The target is a DUF5666 domain-containing protein from Kocuria, or possibly one domain of it: MQEAQDEGTEAAAAMLNETVTFENEVTEVHGPNLFTVGDEDTPVVGFDAAAAGLEDGDRVEVTGTVRQIVLTDTEAWGGFDFDQDENNYLVERELDLGVVAENVQAVPEE

The starting binder is a nanobody: DVQLQASGGGSVQAGGSLRLSCVASQNIPYFLNMGWYRQVPGSQRERVALIGIRRIDYAGSVEGRFTISRDNAKNSIYLQMNNLKPEDSAVYYCRAVGSNDYWGQGTQVTVSS

A model of the two together, with the target as the first chain:
């Protein structure tokens, strides 16, 4: 995920529509359909982090599908009821990569 | 599939104590949040205590009297309930939250005045 953004468009395209699993820290919960993780504030969509009790700084493992944020692509993005704050954030991230979540779980501490 | 089993309810006089237990069949370390809710007939379930990855949260009505804890090795969470009041009478349910939302069977708590 992070490596794709560092290596540019070619690496990012290779990850499009792939299911990935990665660990990172929550950086912000924007609403019931959107939270961000890691130094790049990678958008994770389709999981209600607030209802699950997630907060900034929580370390999570995310499994999901990598997609380019294209808000007019209703097949990829039209199934979510984004609130105003979520929409405003995603407009700022148009064409960046995001993750449509399939699973979010804690990373157990030793 | 995860199964949750709540136990430890019973009848007690006001001022008494009870300890509830909730045993999960698996996955306690991986849940994002676990906790206890309670319900009286005719009302919605209300949050009592939650234990998340880094933080614990209590309903104001129980703060200072109830303590939630987690034992990952036993796949269990607990609710120590002290200084019980008649208004604490309810069915108590445990919940585990991840990508799925799991609820246990209830355990009845009855507090007599």
């Amino acid at each position: 995920m992070q490596e794709a953004q560092d290596e540019g468009t070619e690496a990012a395209a290779a990850m499009l529509n792939e299911t990935v699993t990665f660990e990172n820290e929550v950086t912000e919960v924007h609403g019931p359909n959107l939270f961000t993780v890691g130094d790049e504030d990678t958008p994770v969509v389709g999981f209600d982090a607030a209802a699950a009790g997630l907060e900034d700084g929580d370390r999570v493992e995310v499994t999901g599908t990598v997609r380019q944020i294209v808000l007019t692509d209703t097949e990829a993005w039209g199934g979510f009821d984004f609130d105003q704050d979520e929409n405003n954030y995603l407009v700022e991230r148009e064409l960046d990569l995001g993750v449509v979540a399939e699973n979010v779980q804690a990373v157990p501490e030793e | 599939d995860v199964q949750l089993q709540a136990s430890g309810g019973g009848s007690v006089q006001a001022g008494g104590s009870l300890r509830l237990s909730c045993v999960a069949s698996q996955n306690i370390p991986y849940f994002l949040n676990m906790g206890w809710y309670r319900q009286v007939p005719g009302s919605q379930r209300e949050r009592v205590a939650l234990i998340g990855i880094r933080r614990i949260d209590y309903a104001g009505s129980v703060e200072g009297r109830f303590t939630i804890s987690r034992d990952n090795a036993k796949n269990s969470i607990y609710l120590q309930m002290n200084n019980l009041k008649p208004e604490d009478s309810a069915v108590y349910y445990c919940r585990a939250v991840g990508s799925n939302d799991y609820w246990g069977q209830g355990t009845q708590v009855t507090v007599s005045s």

Residues are numbered sequentially along each chain, not by an antibody scheme. All structures and outcomes here are predictions, with no measured affinities behind them.

The site spans the target's F47, a helix and loop running from A51 to D56, a strand from G57 to V60, and a second strand from E102 to A106, followed by P108. The nanobody's CDR1 lies along that second strand and reaches the hydrophobic F47 and L54. CDR2 faces the acidic stretch from E55 to D58, while CDR3 meets A52, N103 and V104.

The first step mutates N to S at position 33 in CDR1, where the asparagine only grazes the target's A52 and G53. The modelled interaction gets stronger. Serine hydrogen-bonds to the backbone of A52, probably because its shorter side chain places a donor at the right distance. This variant becomes the current lead.

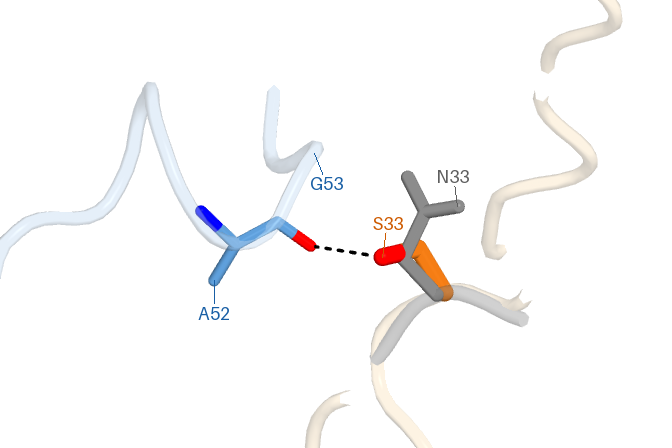
N to S at position 33 beside A52 and G53, with the old side chain gray, the new one orange and target residues blue. Dashes in these pictures mark polar contacts in a single prediction; the text counts only contacts that most of the models share.

Next come Y to S at position 30 and I to R at position 53. The tyrosine rests on the target's Q105 and P108 and shares a backbone hydrogen bond with A106; the isoleucine touches D58 and A106. The modelled interaction is far weaker, and no reliable pose emerges. Lost nonpolar packing at either position could be responsible.

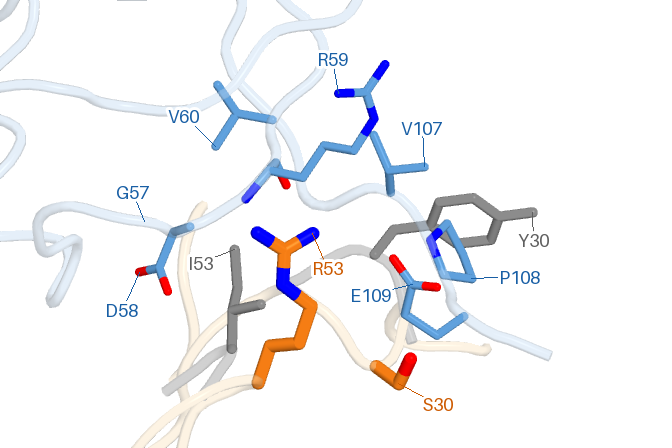
Y to S at position 30 and I to R at position 53, overlaid on the lead's pose near target residues G57 to V60 and P108.

Step three pairs S to N at position 33 with R to K at position 54. The serine bonds to the target's A52, while the arginine lies against G57, forms a salt bridge with D58 and hydrogen-bonds to the D56 backbone. The modelled interaction weakens. Both replacements merely brush the target. Lysine keeps the charge without arginine's spread of donors, although undoing the first mutation may itself explain the loss.

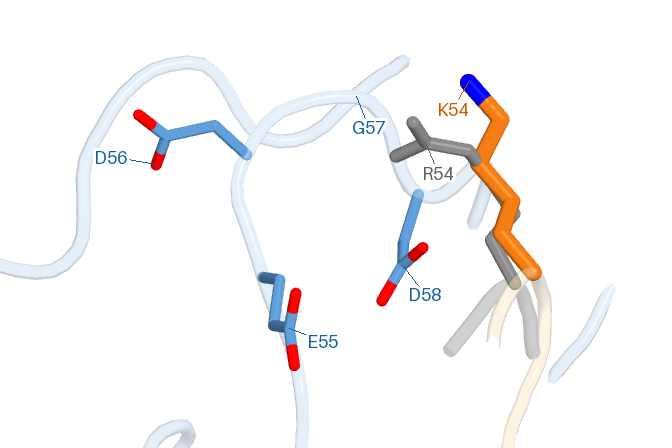
R to K at position 54, with target residues E55 to D58.

Step four tries Y to F at position 30, on the target's Q105 and P108, and R to W at position 55, which leans on G53 and E55. Predicted binding weakens sharply, leaving no dependable pose. A bulky, uncharged ring may suit this acidic edge poorly, but the missing tyrosine hydroxyl could also matter.

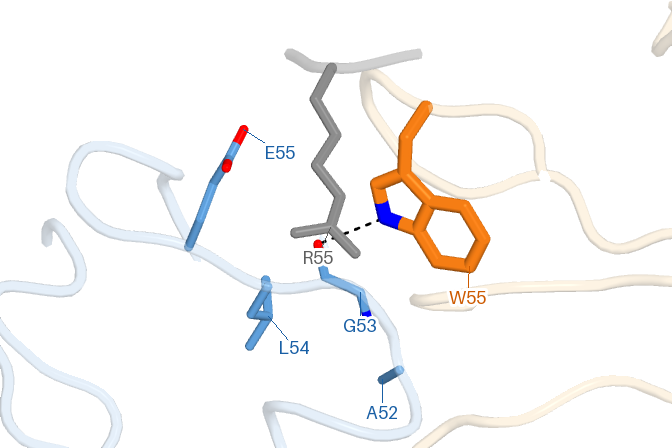
R to W at position 55, with target residues A52 to E55.

In step five, Y to Q at position 30 replaces the ring on the target's P108, and R to I at position 54 replaces the partner of D56 and D58. The modelled interaction becomes much weaker, and the binder cannot be placed with confidence. Isoleucine cannot make arginine's polar bonds, and glutamine has no ring, so either may contribute.

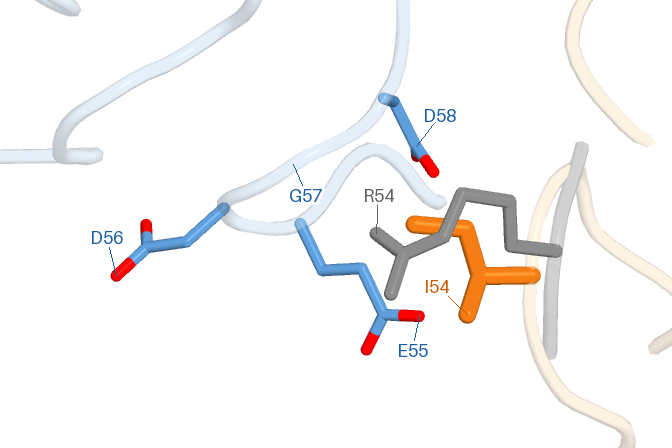
R to I at position 54, overlaid on the lead's pose beside target residues E55 to D58.

Step six combines P to L at position 29 with S to H at position 99, which touch the target's P108 and N103 respectively. The modelled interaction holds about steady. Leucine keeps the P108 contact, while histidine lies against E102 and N103 and hydrogen-bonds to the E102 backbone. That extra bond brings no evident net gain, and the lead stays.

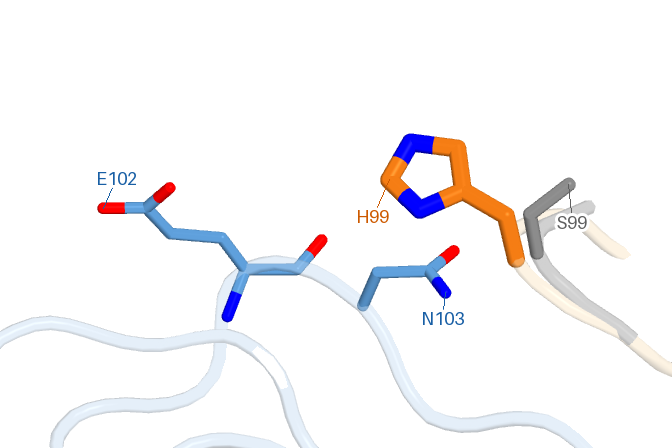
S to H at position 99, with the target's E102 and N103.

The seventh step makes Y to N at position 30 and G to S at position 98. The tyrosine covers the target's Q105 and P108; the glycine hardly reaches F47 and V104. A much weaker modelled interaction results. Serine remains just as peripheral, and asparagine keeps the backbone bond to A106 but loses the side-chain packing, which is the likelier cost.

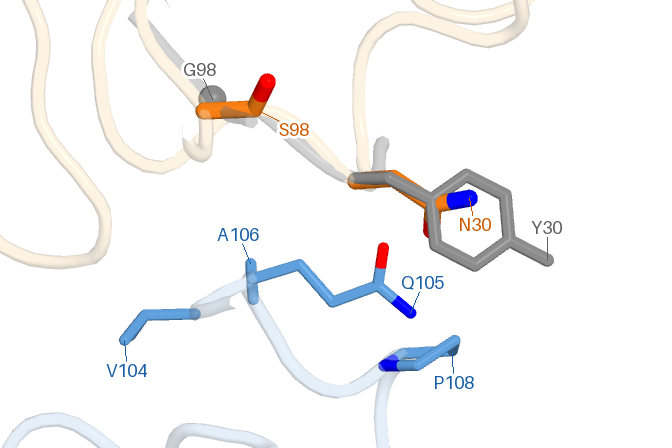
Y to N at position 30 and G to S at position 98, with the target's V104 to A106 and P108.

Step eight introduces L to M at position 32 and S to M at position 99. The leucine nestles among the target's F47, A52, L54 and V104 to A106, and the serine touches N103. The modelled interaction weakens greatly, with no convincing pose. Unbranched methionine may fill leucine's niche badly, though the mutation at 99 could share the blame.

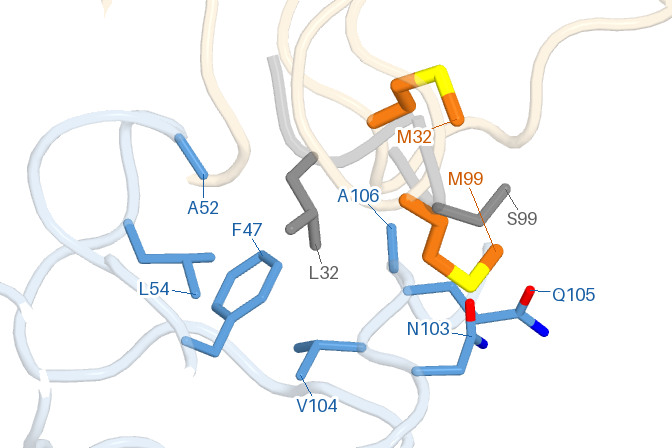
L to M at position 32 and S to M at position 99, overlaid on the lead's pose near the target's F47, L54 and N103 to A106.

Step nine takes R to H at position 55, against the target's G53 and E55, and R to W at position 95, in faint contact with A51. Predicted binding is essentially unchanged, so the lead is retained. Histidine hydrogen-bonds to E55, and tryptophan only skims A51. A polar partner for E55 may therefore serve without a full positive charge.

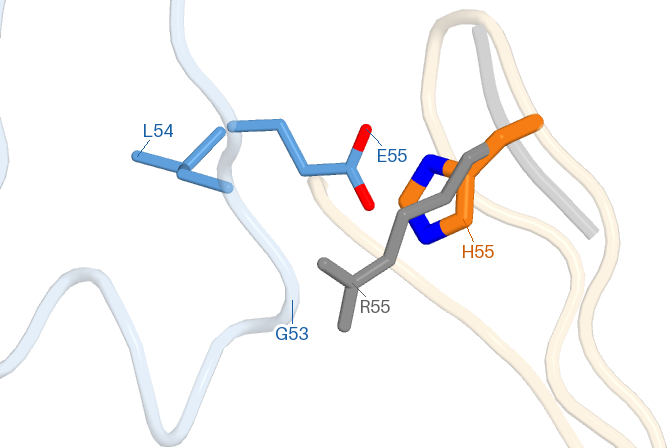
R to H at position 55, with the target's G53, L54 and E55.

The tenth step joins P to A at position 29, on the target's P108, with D to E at position 101, which has no steady target contact. The modelled interaction grows stronger, and both mutations enter the current lead. Alanine still touches P108 and glutamate still makes no lasting contact, so the contacts do not explain the gain.

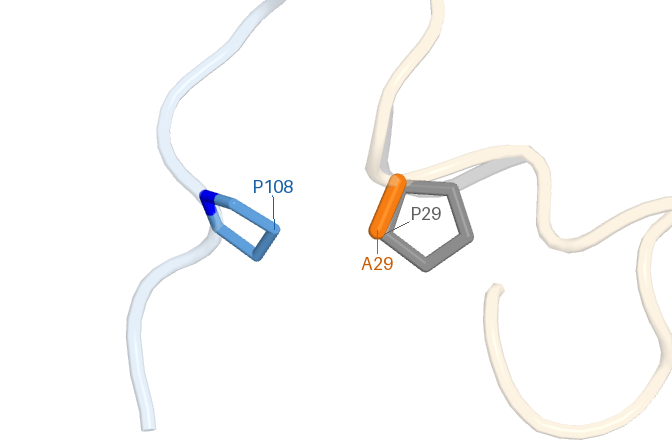
P to A at position 29, with the target's P108.

A to W at position 29 and Y to F at position 30 follow, changing two residues that rest on the target's P108. This time the modelled interaction is weaker. Tryptophan touches P108, whereas phenylalanine loses that contact and keeps only the backbone bond to A106. The larger neighbour or the absent hydroxyl may shift the ring.

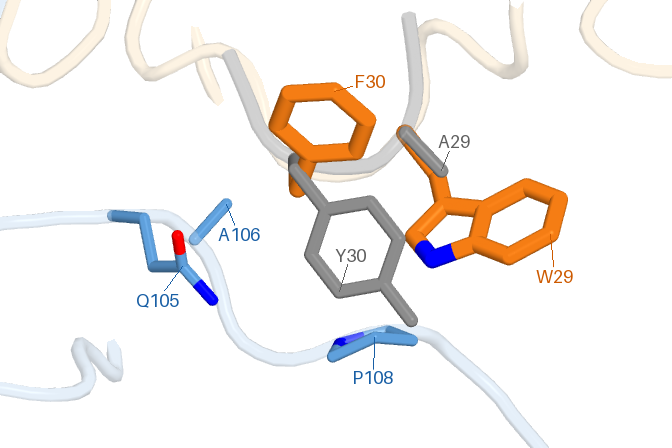
A to W at position 29 and Y to F at position 30, with the target's Q105, A106 and P108.

Step twelve is a single mutation, S to Y at position 33, where serine bonds to the target's A52 backbone. The modelled interaction gets far weaker, and no trustworthy pose is found. Tyrosine also carries a hydroxyl, but on a large ring that probably cannot fit so close to the helix.

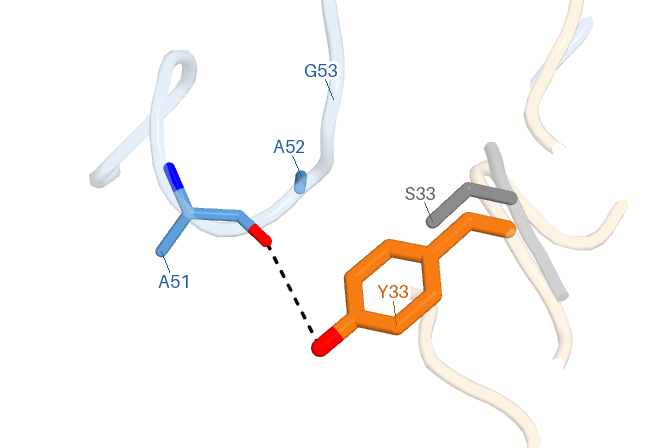
S to Y at position 33, with the target's A51, A52 and G53.

In step thirteen, Y to L at position 30 alters the contact with the target's P108, and S to I at position 33 alters the one with A52. Predicted binding is much weaker, and the pose becomes uncertain. Isoleucine adds bulk and lacks a side-chain donor, which fits a need for something small and polar at 33, but leucine's share is unknown.

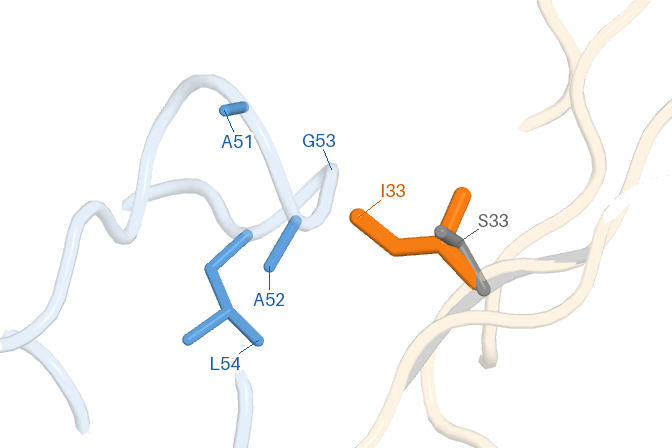
S to I at position 33, overlaid on the lead's pose beside target residues A51 to L54.

Step fourteen applies Y to A at position 30, over the target's P108, and S to N at position 99, where serine now hydrogen-bonds to N103 and the V104 backbone. The modelled interaction weakens substantially. Alanine retains only the backbone bond to A106, and asparagine touches N103 without either of serine's bonds. Both losses plausibly count.

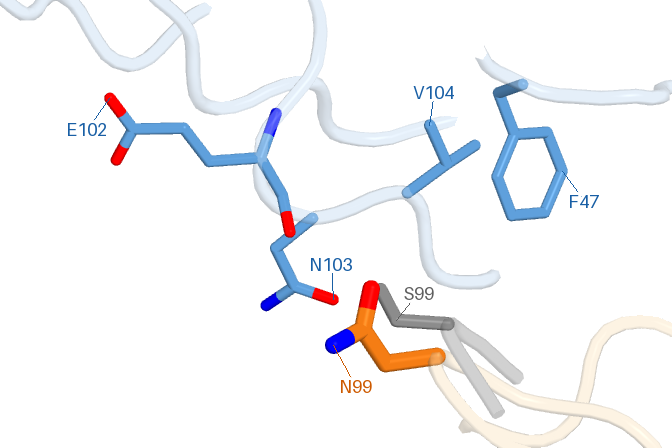
S to N at position 99, with the target's F47 and E102 to V104.

Step fifteen brings A to L at position 29, on the target's P108, and G to L at position 98, at the fringe of F47 and V104. A stronger modelled interaction follows, and the pair joins the current lead. The binder's L29 rests on P108, L98 lightly touches V104 and Q105, and L32 loses contact with A52. Added nonpolar surface may help, but the contacts show no clear cause.

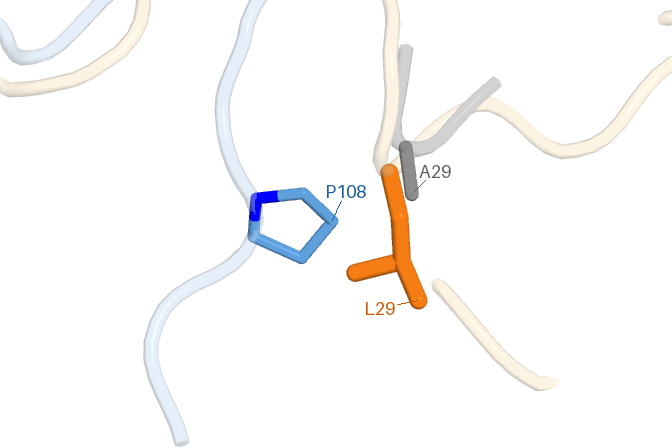
A to L at position 29, with the target's P108.

Step sixteen tests R to H at position 95 alone. In this lead, the arginine hydrogen-bonds to the target's A51 backbone. The modelled interaction becomes weaker. Histidine hardly reaches A51, and although the binder's L32 regains A52 and its R55 forms a salt bridge with E55, these do not compensate. Arginine's reach seems to matter once this bond exists, which it did not when tryptophan was tried.

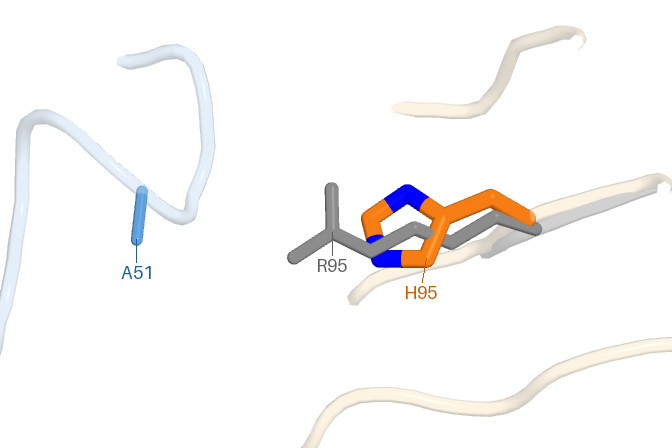
R to H at position 95, with the target's A51.

The next step couples V to I at position 97, against the target's A52, with S to N at position 99, which touches N103 and bonds to the V104 backbone. Predicted binding weakens. Both replacements keep those contacts, and the binder's L32 regains A52, so the reason is not apparent from the contacts.

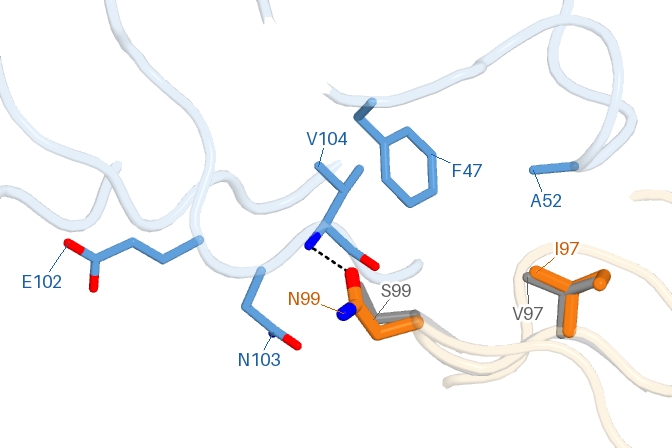
V to I at position 97 and S to N at position 99, with the target's A52, N103 and V104.

Step eighteen uses S to L at position 33, the partner of the target's A52, and R to N at position 55, which lies on E55. The modelled interaction is greatly weakened, without a credible pose. Leucine probably crowds the helix as other large residues at 33 seem to, though asparagine's effect cannot be separated.

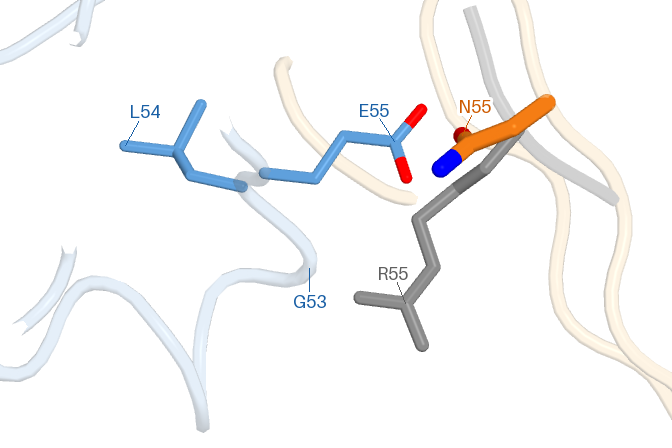
R to N at position 55, overlaid on the lead's pose beside the target's G53, L54 and E55.

Step nineteen makes R to E at position 54, which bonds to the target's D56 and D58, and R to N at position 95, which bonds to A51. The modelled interaction gets much weaker. Glutamate sits near the like charges of D58 and E109, and asparagine has no stable target contact. Repulsion and lost bonds likely outweigh the contacts that the binder's L32 gains with A52 and its R55 with E55.

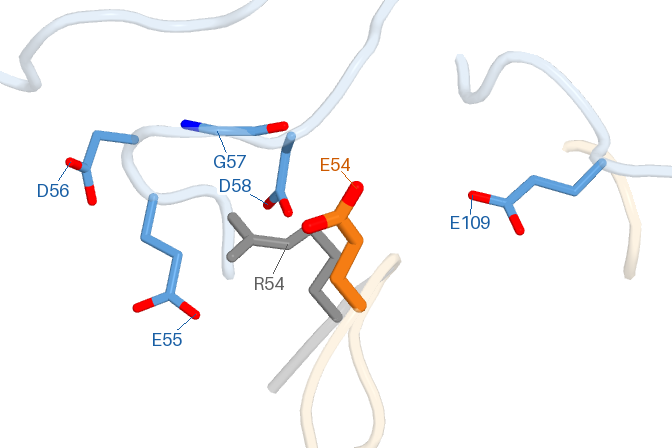
R to E at position 54, with the target's D56, D58 and E109.

The best design is the lead from step fifteen, carrying L29, S33, L98 and E101. Its interface is confidently modelled, and its predicted binding is far stronger than at the start: DVQLQASGGGSVQAGGSLRLSCVASQNILYFLSMGWYRQVPGSQRERVALIGIRRIDYAGSVEGRFTISRDNAKNSIYLQMNNLKPEDSAVYYCRAVLSNEYWGQGTQVTVSS

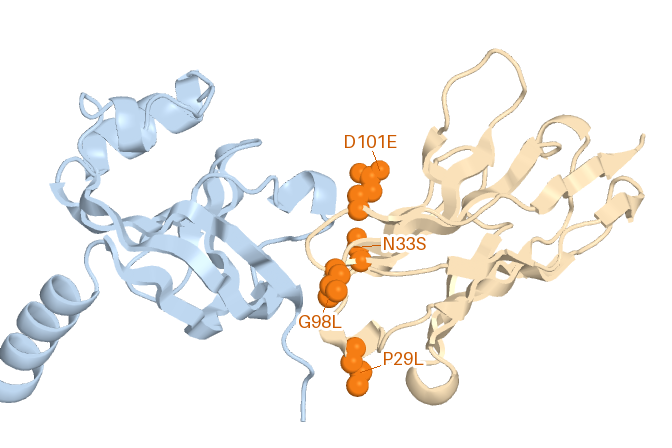
The final complex, with the target pale blue, the binder pale orange and side chains that differ from the start as orange spheres.

Against this target, the predictions favor a CDR1 with L32 in the hydrophobic patch around the target's F47, L54 and V104, and a small hydrogen-bond donor, S33, facing the A52 backbone. They also favor keeping Y30 on the target's P108: every variant replacing it fares worse, although each carries a second mutation. Position 29 accepts several nonpolar residues.

In CDR2, the favored arrangement has I53 against the target's D58 and A106, R54 bonding to D56 and D58, and a partner for E55 at position 55, either arginine or possibly histidine. In CDR3, it has the long R95 reaching the target's A51 backbone, V97 on A52 and a polar residue such as S99 beside N103 and V104. The binder's L98 and E101 arrive only in pairs of mutations, so their own worth is unknown.

The changes to avoid, according to the predictions, are bulk at binder position 33, loss of the tyrosine at 30, a shorter side chain in place of a bonded R95, and negative charge at 54 facing the target's acidic surface.